Substitutions in a minibinder against a deazaflavin-dependent oxidoreductase

The target was a nitroreductase family deazaflavin-dependent oxidoreductase from Chloroflexota.

Target sequence: MAESIEGRLGAEPYAYLTTTGRRSGEPREIEIWFAAQGDTIYLLNGGGSKPAGAADWVRNLRALPAAIVRIGGERFTAVPRFIAGAGTEDRLARDLLFAKYQPGNAGDLVGWRETGYPVALDLRPA

Starting binder sequence: MSEAEKNVEKLLKYLRKIVKNPKNTEKVEETVRILVAAIVVAGLEDKEPELREIMKQQPGGEEILKRIKRIWGVKD

All structures here were computed, and every binding outcome was predicted from them rather than measured.

The first mutant combined N7D and L11I in the binder's first helix and was expected to hurt binding badly. N7 had rested against target A63 and L64, and L11 against target T20 and L64, but the mutant could not be placed reliably. A new charge and a β-branched side chain may have fitted this largely nonpolar patch poorly.

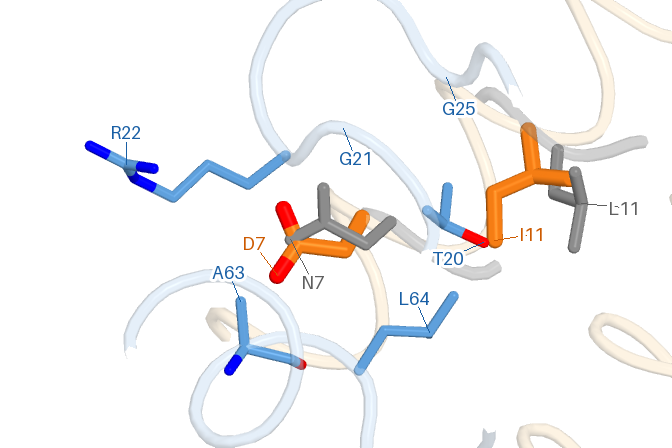
N7D and L11I near target T20, A63 and L64, with old side chains gray, new ones orange and target residues blue. Only one of the repeated predictions is pictured each time, with dashes for its possible hydrogen bonds; the description keeps to bonds found in a majority of the models.

L11Y with E30A was also expected to hurt greatly, and gave no dependable binding mode. Tyrosine could have crowded target T20 and L64, while alanine in the second helix would have offered less to target I68 than E30 had.

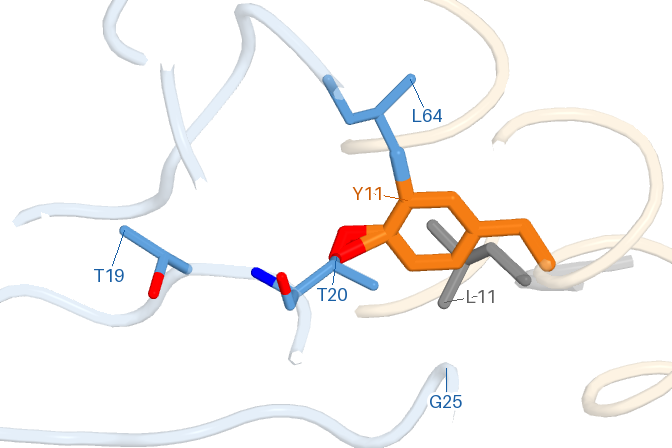
L11Y beside target T20 and L64.

K17A alone was expected to hurt, though less severely. The lysine, on the first helix, had formed a salt bridge with target E26, whereas alanine made no lasting contact. Losing that charge pair was the likely cost.

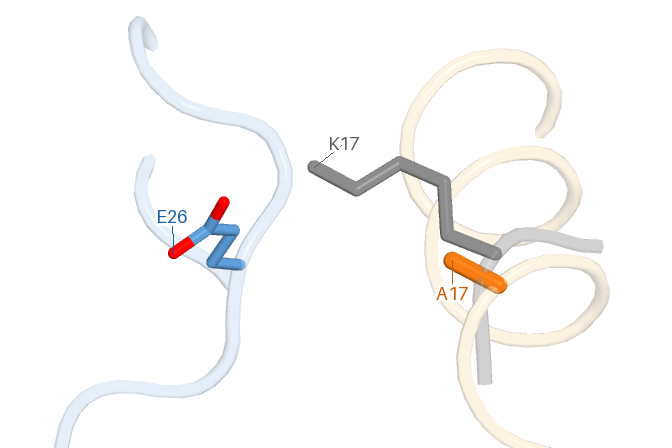
K17A opposite target E26.

Together, E30H, A37T and W72Y were expected to do substantial harm. In the parent sequence, E30 had met target I68, A37 had grazed target A66 and T77, and W72, on the fourth helix, had covered target T77, V79 and R124. The smaller ring might have covered less, but the modelled complex was too uncertain to assign blame.

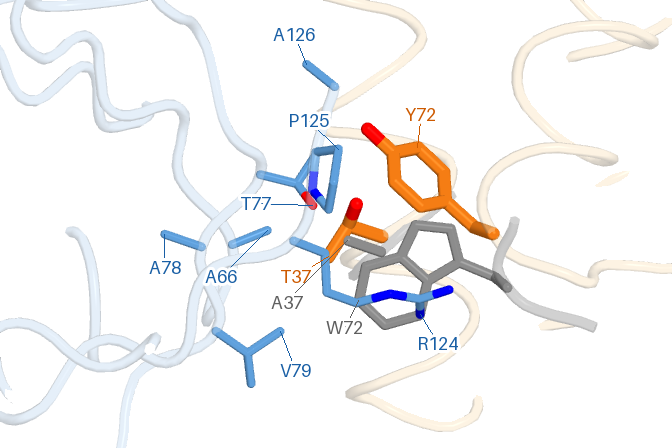
W72Y and A37T near target A66, T77, V79 and R124.

The mutant carrying L11Y, K17L and A37I was expected to hurt sharply, and its placement was unreliable. It enlarged position 11, removed the charge that had paired with target E26, and added a branched side chain beside target A66 and T77. Any of these could have contributed.

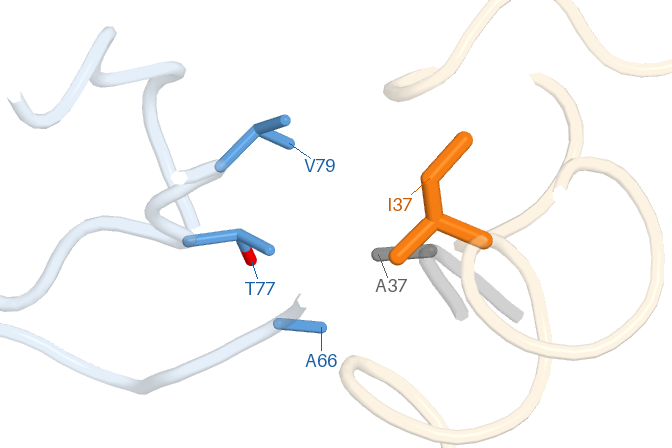
A37I laid onto the parent pose, beside target A66, T77 and V79.

Pairing K10Y with A38R was expected to hurt a great deal. K10 had hydrogen-bonded to the backbone of target R22 and lain against target G25, while A38, on the second helix, had touched target L64. No convincing complex emerged, perhaps because a long, charged arginine could not fit where a methyl group had sat.

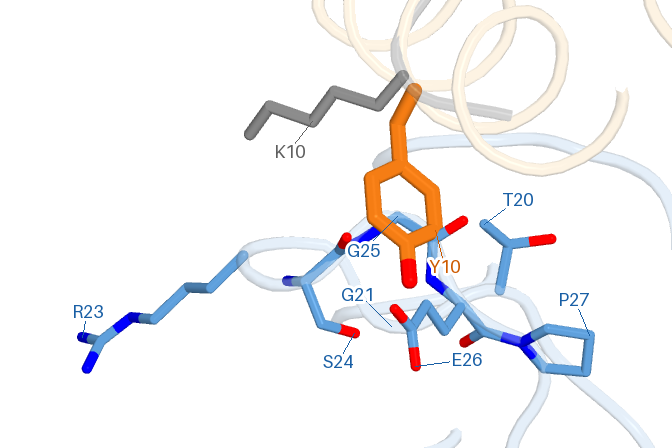
K10Y laid onto the parent pose, near target R23, S24 and G25.

L11F and Y14W were expected to hurt considerably as a pair. Y14 had lain over target E26 and P27, one helical turn from L11. Enlarging both may have pushed the first helix off the surface, although there was no trustworthy pose to confirm it.

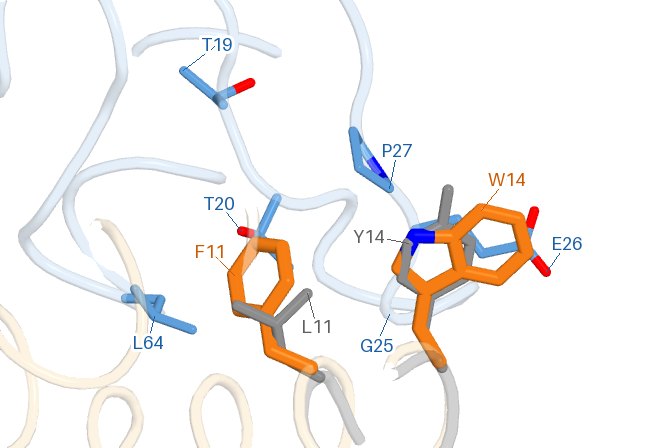
L11F and Y14W laid onto the parent pose, with target T20, E26, P27 and L64.

Severe harm was likewise expected from L11W, R33Q and A38Q, which left the binding mode unresolved. R33, on the second helix, had leaned on target I68 and A126. L11 and A38 had both touched target L64, so crowding around that leucine was a plausible cause.

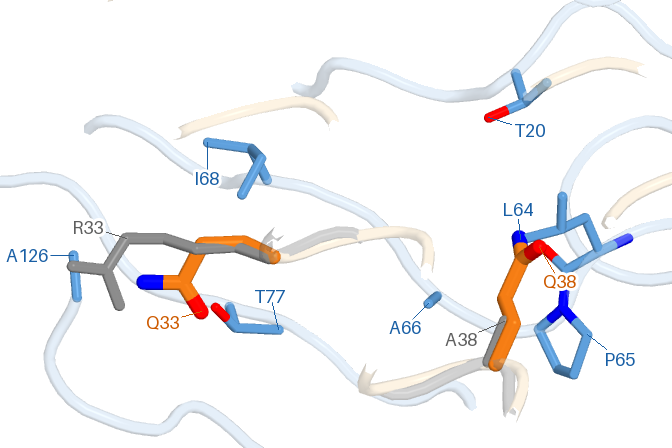
R33Q and A38Q laid onto the parent pose, near target L64, I68 and A126.

On its own, I34R was expected to hurt badly. I34 had reached from the second helix onto target A66, A67 and I68, and with arginine the binder found no reliable position. This nonpolar patch probably could not accommodate so large a residue, especially a charged one. The starting design still served as the parent sequence.

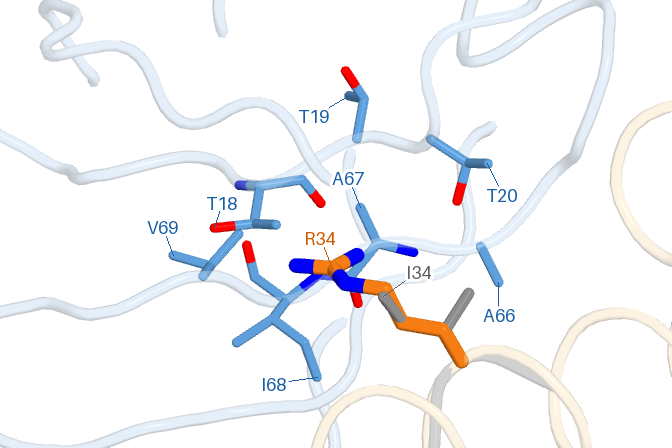
I34R laid onto the parent pose, among target T18, A66, A67 and I68.

E30L was expected to help. Leucine kept the glutamate's contact with target I68 and added one with target R75, while binder L11 gained target P27. A hydrocarbon side chain presumably suited the isoleucine and the aliphatic stem of the arginine better than a carboxylate had. This mutant became the parent sequence.

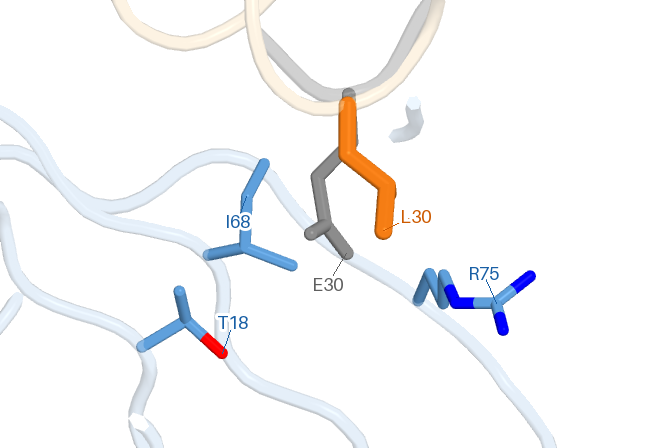
E30L against target T18, I68 and R75.

K10R was expected to hurt greatly. Arginine kept the hydrogen bond to the backbone of target R22 but left target G25. Binder V8 lost target L64 and binder L11 lost target P27, although N7 gained a hydrogen bond to the backbone of target A63. The first helix may have packed less well, but these modest shifts hardly explained so large an effect.

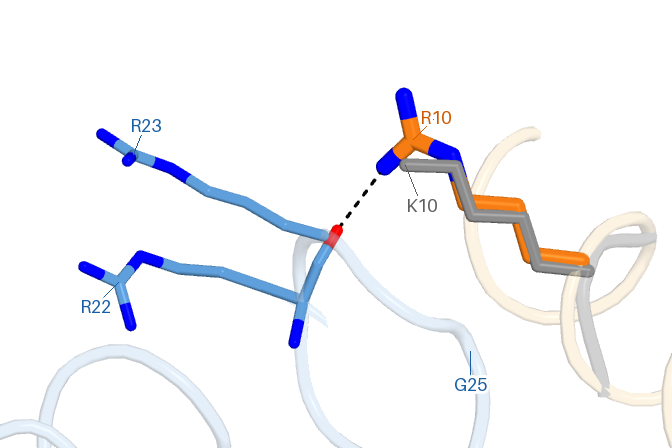
K10R beside target R22, R23 and G25.

Heavy damage to binding was expected from R33F. The arginine had lain against target I68 and A126, whereas the mutant had no well-defined position. A rigid ring unable to donate hydrogen bonds may have been a poor match for this site at the end of the target chain.

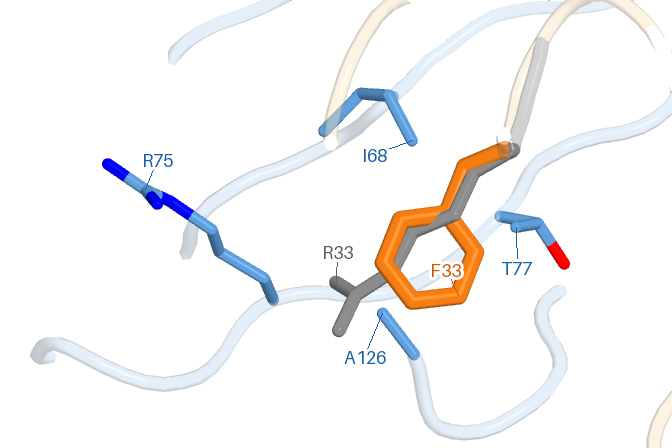
R33F near target I68, R75 and A126.

I34Y was expected to hurt severely too. Isoleucine's packing against target A66 and I68 gave way to an uncertain complex. Since arginine and tyrosine had both fared poorly here, the site seemed to need a compact nonpolar residue.

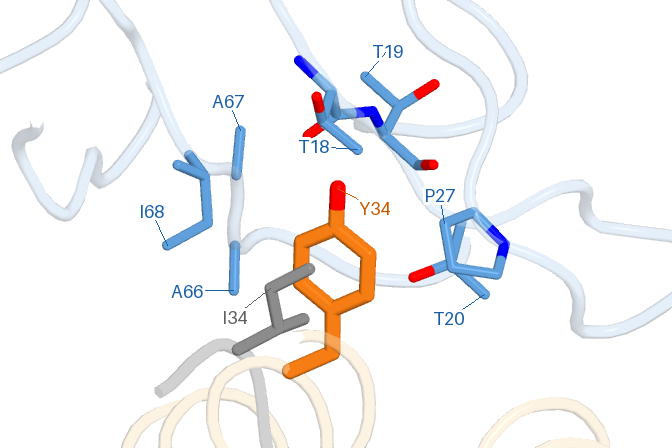
I34Y among target T18, A66 and I68.

The combination of K10E, L11F and R33K was expected to hurt markedly, and yielded no credible pose. Glutamate could not donate lysine's hydrogen bond to the backbone of target R22, phenylalanine added bulk against target T20, P27 and L64, and lysine offered less surface than arginine to target I68 and A126. Their effects could not be separated.

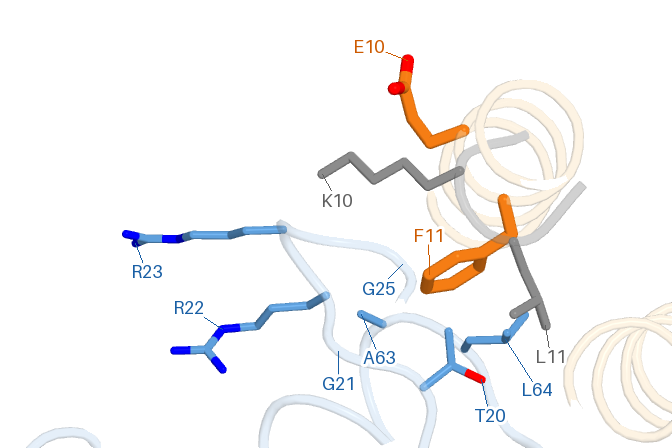
L11F and K10E near target T20, R22, G25 and L64.

R33Q with I71T was expected to help, and both entered the parent sequence. Glutamine retained the contacts with target I68 and A126. On the fourth helix, I71 had only brushed target R124, P125 and A126, and threonine still brushed R124 and A126. Binder L30 also reached target P27. These small changes did not clearly explain the gain, but the result suggested that R33Q had not been the main problem when combined with L11W and A38Q.

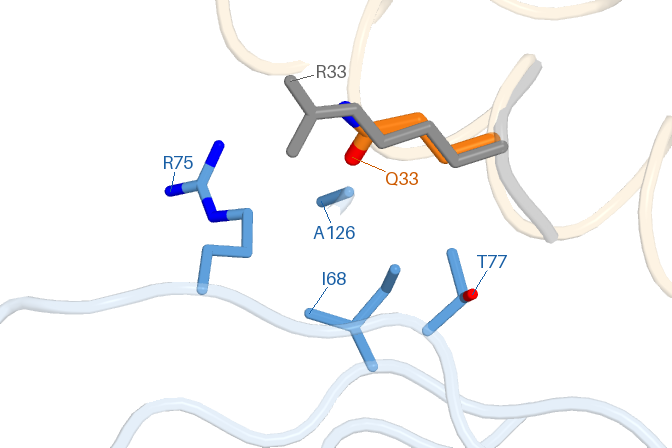
R33Q beside target I68, R75 and A126.

Made together, E3I, A37W and W72Q were expected to help further, and all were carried forward. Near the start of the first helix, isoleucine touched target A63 as glutamate had. Where A37 had scarcely reached target A66, tryptophan spread over target A66, T77, A78 and V79 and hydrogen-bonded to the A78 backbone. Q72 kept target T77 and exchanged target R124 for A126. Elsewhere, K10 moved its hydrogen bond to the backbone of target R23, L30 traded target P27 for T18 and R75, and N7 lost target A63. The new indole lying along the target strand was an attractive explanation, but it was never introduced alone.

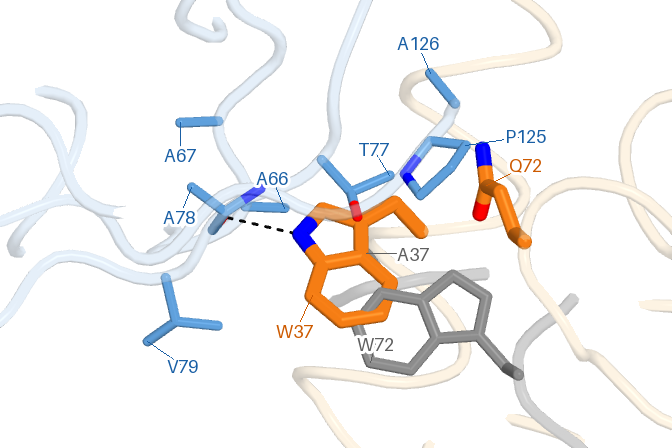
A37W and W72Q against target A66, T77, A78, V79 and A126.

K10N with E29R was expected to make little difference and was not kept. Asparagine stayed against target G25 but lost the hydrogen bond to target R23, while position 29, on the second helix, only skimmed target R75 with either charge. New contacts from binder N7 to target T20 and binder T31 to target P27 may have compensated.

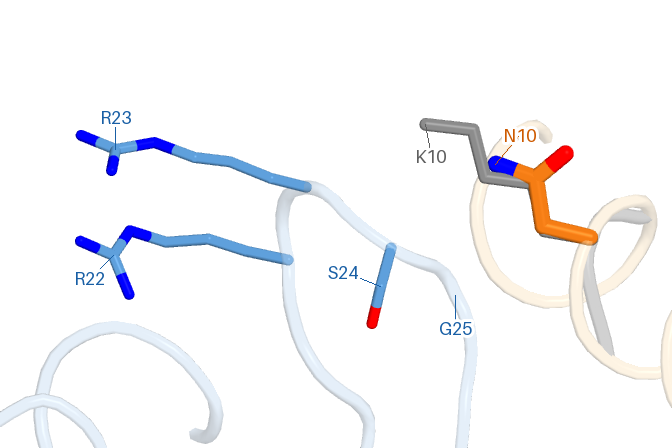
K10N beside target R23, S24 and G25.

N7M and W37A together were expected neither to help nor to hurt. Methionine extended position 7 from target L64 onto target T20, R22 and A63, and binder Q33 picked up target I68. Alanine gave up the tryptophan's broad packing and hydrogen bond, and binder V41 lost target V79. Either gains and losses cancelled, or W37 mattered less than its contacts implied. The parent sequence stayed as it was.

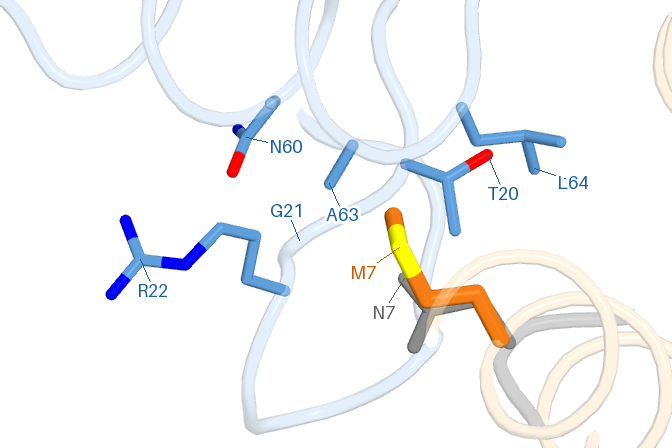
N7M among target T20, R22, A63 and L64.

No appreciable change was expected from I3T with K17R, and neither was retained. Threonine touched target A63 just as isoleucine had. K17 had by then become marginal at target E26, and arginine restored the salt bridge without a net predicted benefit for the pair.

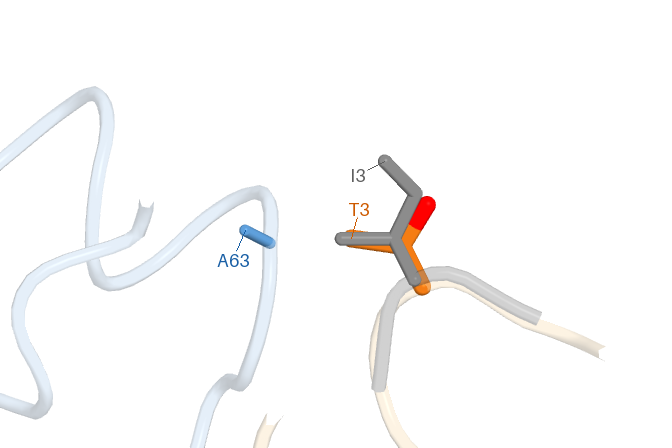
I3T next to target A63.

The best design therefore carried E3I, E30L, R33Q, A37W, I71T and W72Q. It was predicted to bind far better than the starting design, and its interface was modelled with confidence.

Final binder sequence: MSIAEKNVEKLLKYLRKIVKNPKNTEKVELTVQILVWAIVVAGLEDKEPELREIMKQQPGGEEILKRIKRTQGVKD

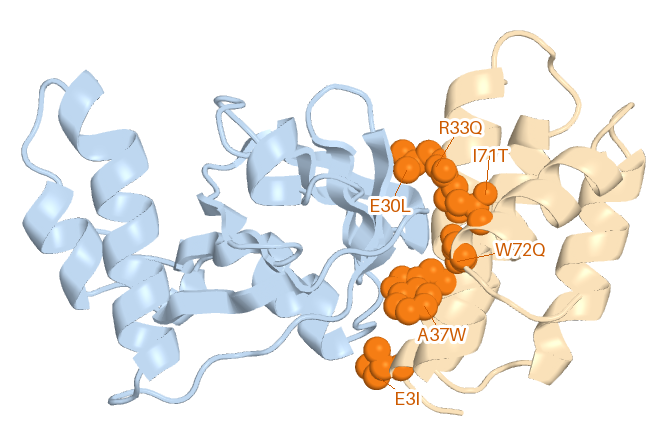
The whole final complex, with the target pale blue, the binder pale orange and side chains that differ from the start as orange spheres.

The predictions favored a binder whose second helix presented a nonpolar face: L30 and I34 against target T18 and I68, A38 against target L64, and V41 against target P65, A66 and V79. Leucine at 30 was the only improvement isolated by a single substitution. Tryptophan at 37 along target T77 to V79, and neutral polar residues at 33, 71 and 72 near target A126, were favored as parts of combinations. In the final model, Q33 hydrogen-bonded to target R75 and the backbone of target A126, and binder E26 formed a salt bridge with target R75.

On the first helix, the predictions favored keeping L11 and Y14 over target T20, E26 and P27, and a positive residue at 17 near target E26, while positions 3 and 7 appeared to allow some variation. Position 10 accepted lysine or, in one pairing, asparagine, both of which stayed against target G25. The clearest things to avoid were arginine at 10, phenylalanine at 33, and arginine or tyrosine at 34. Replacing L11 or enlarging A38 was always predicted to be very costly as well, although neither was tested alone.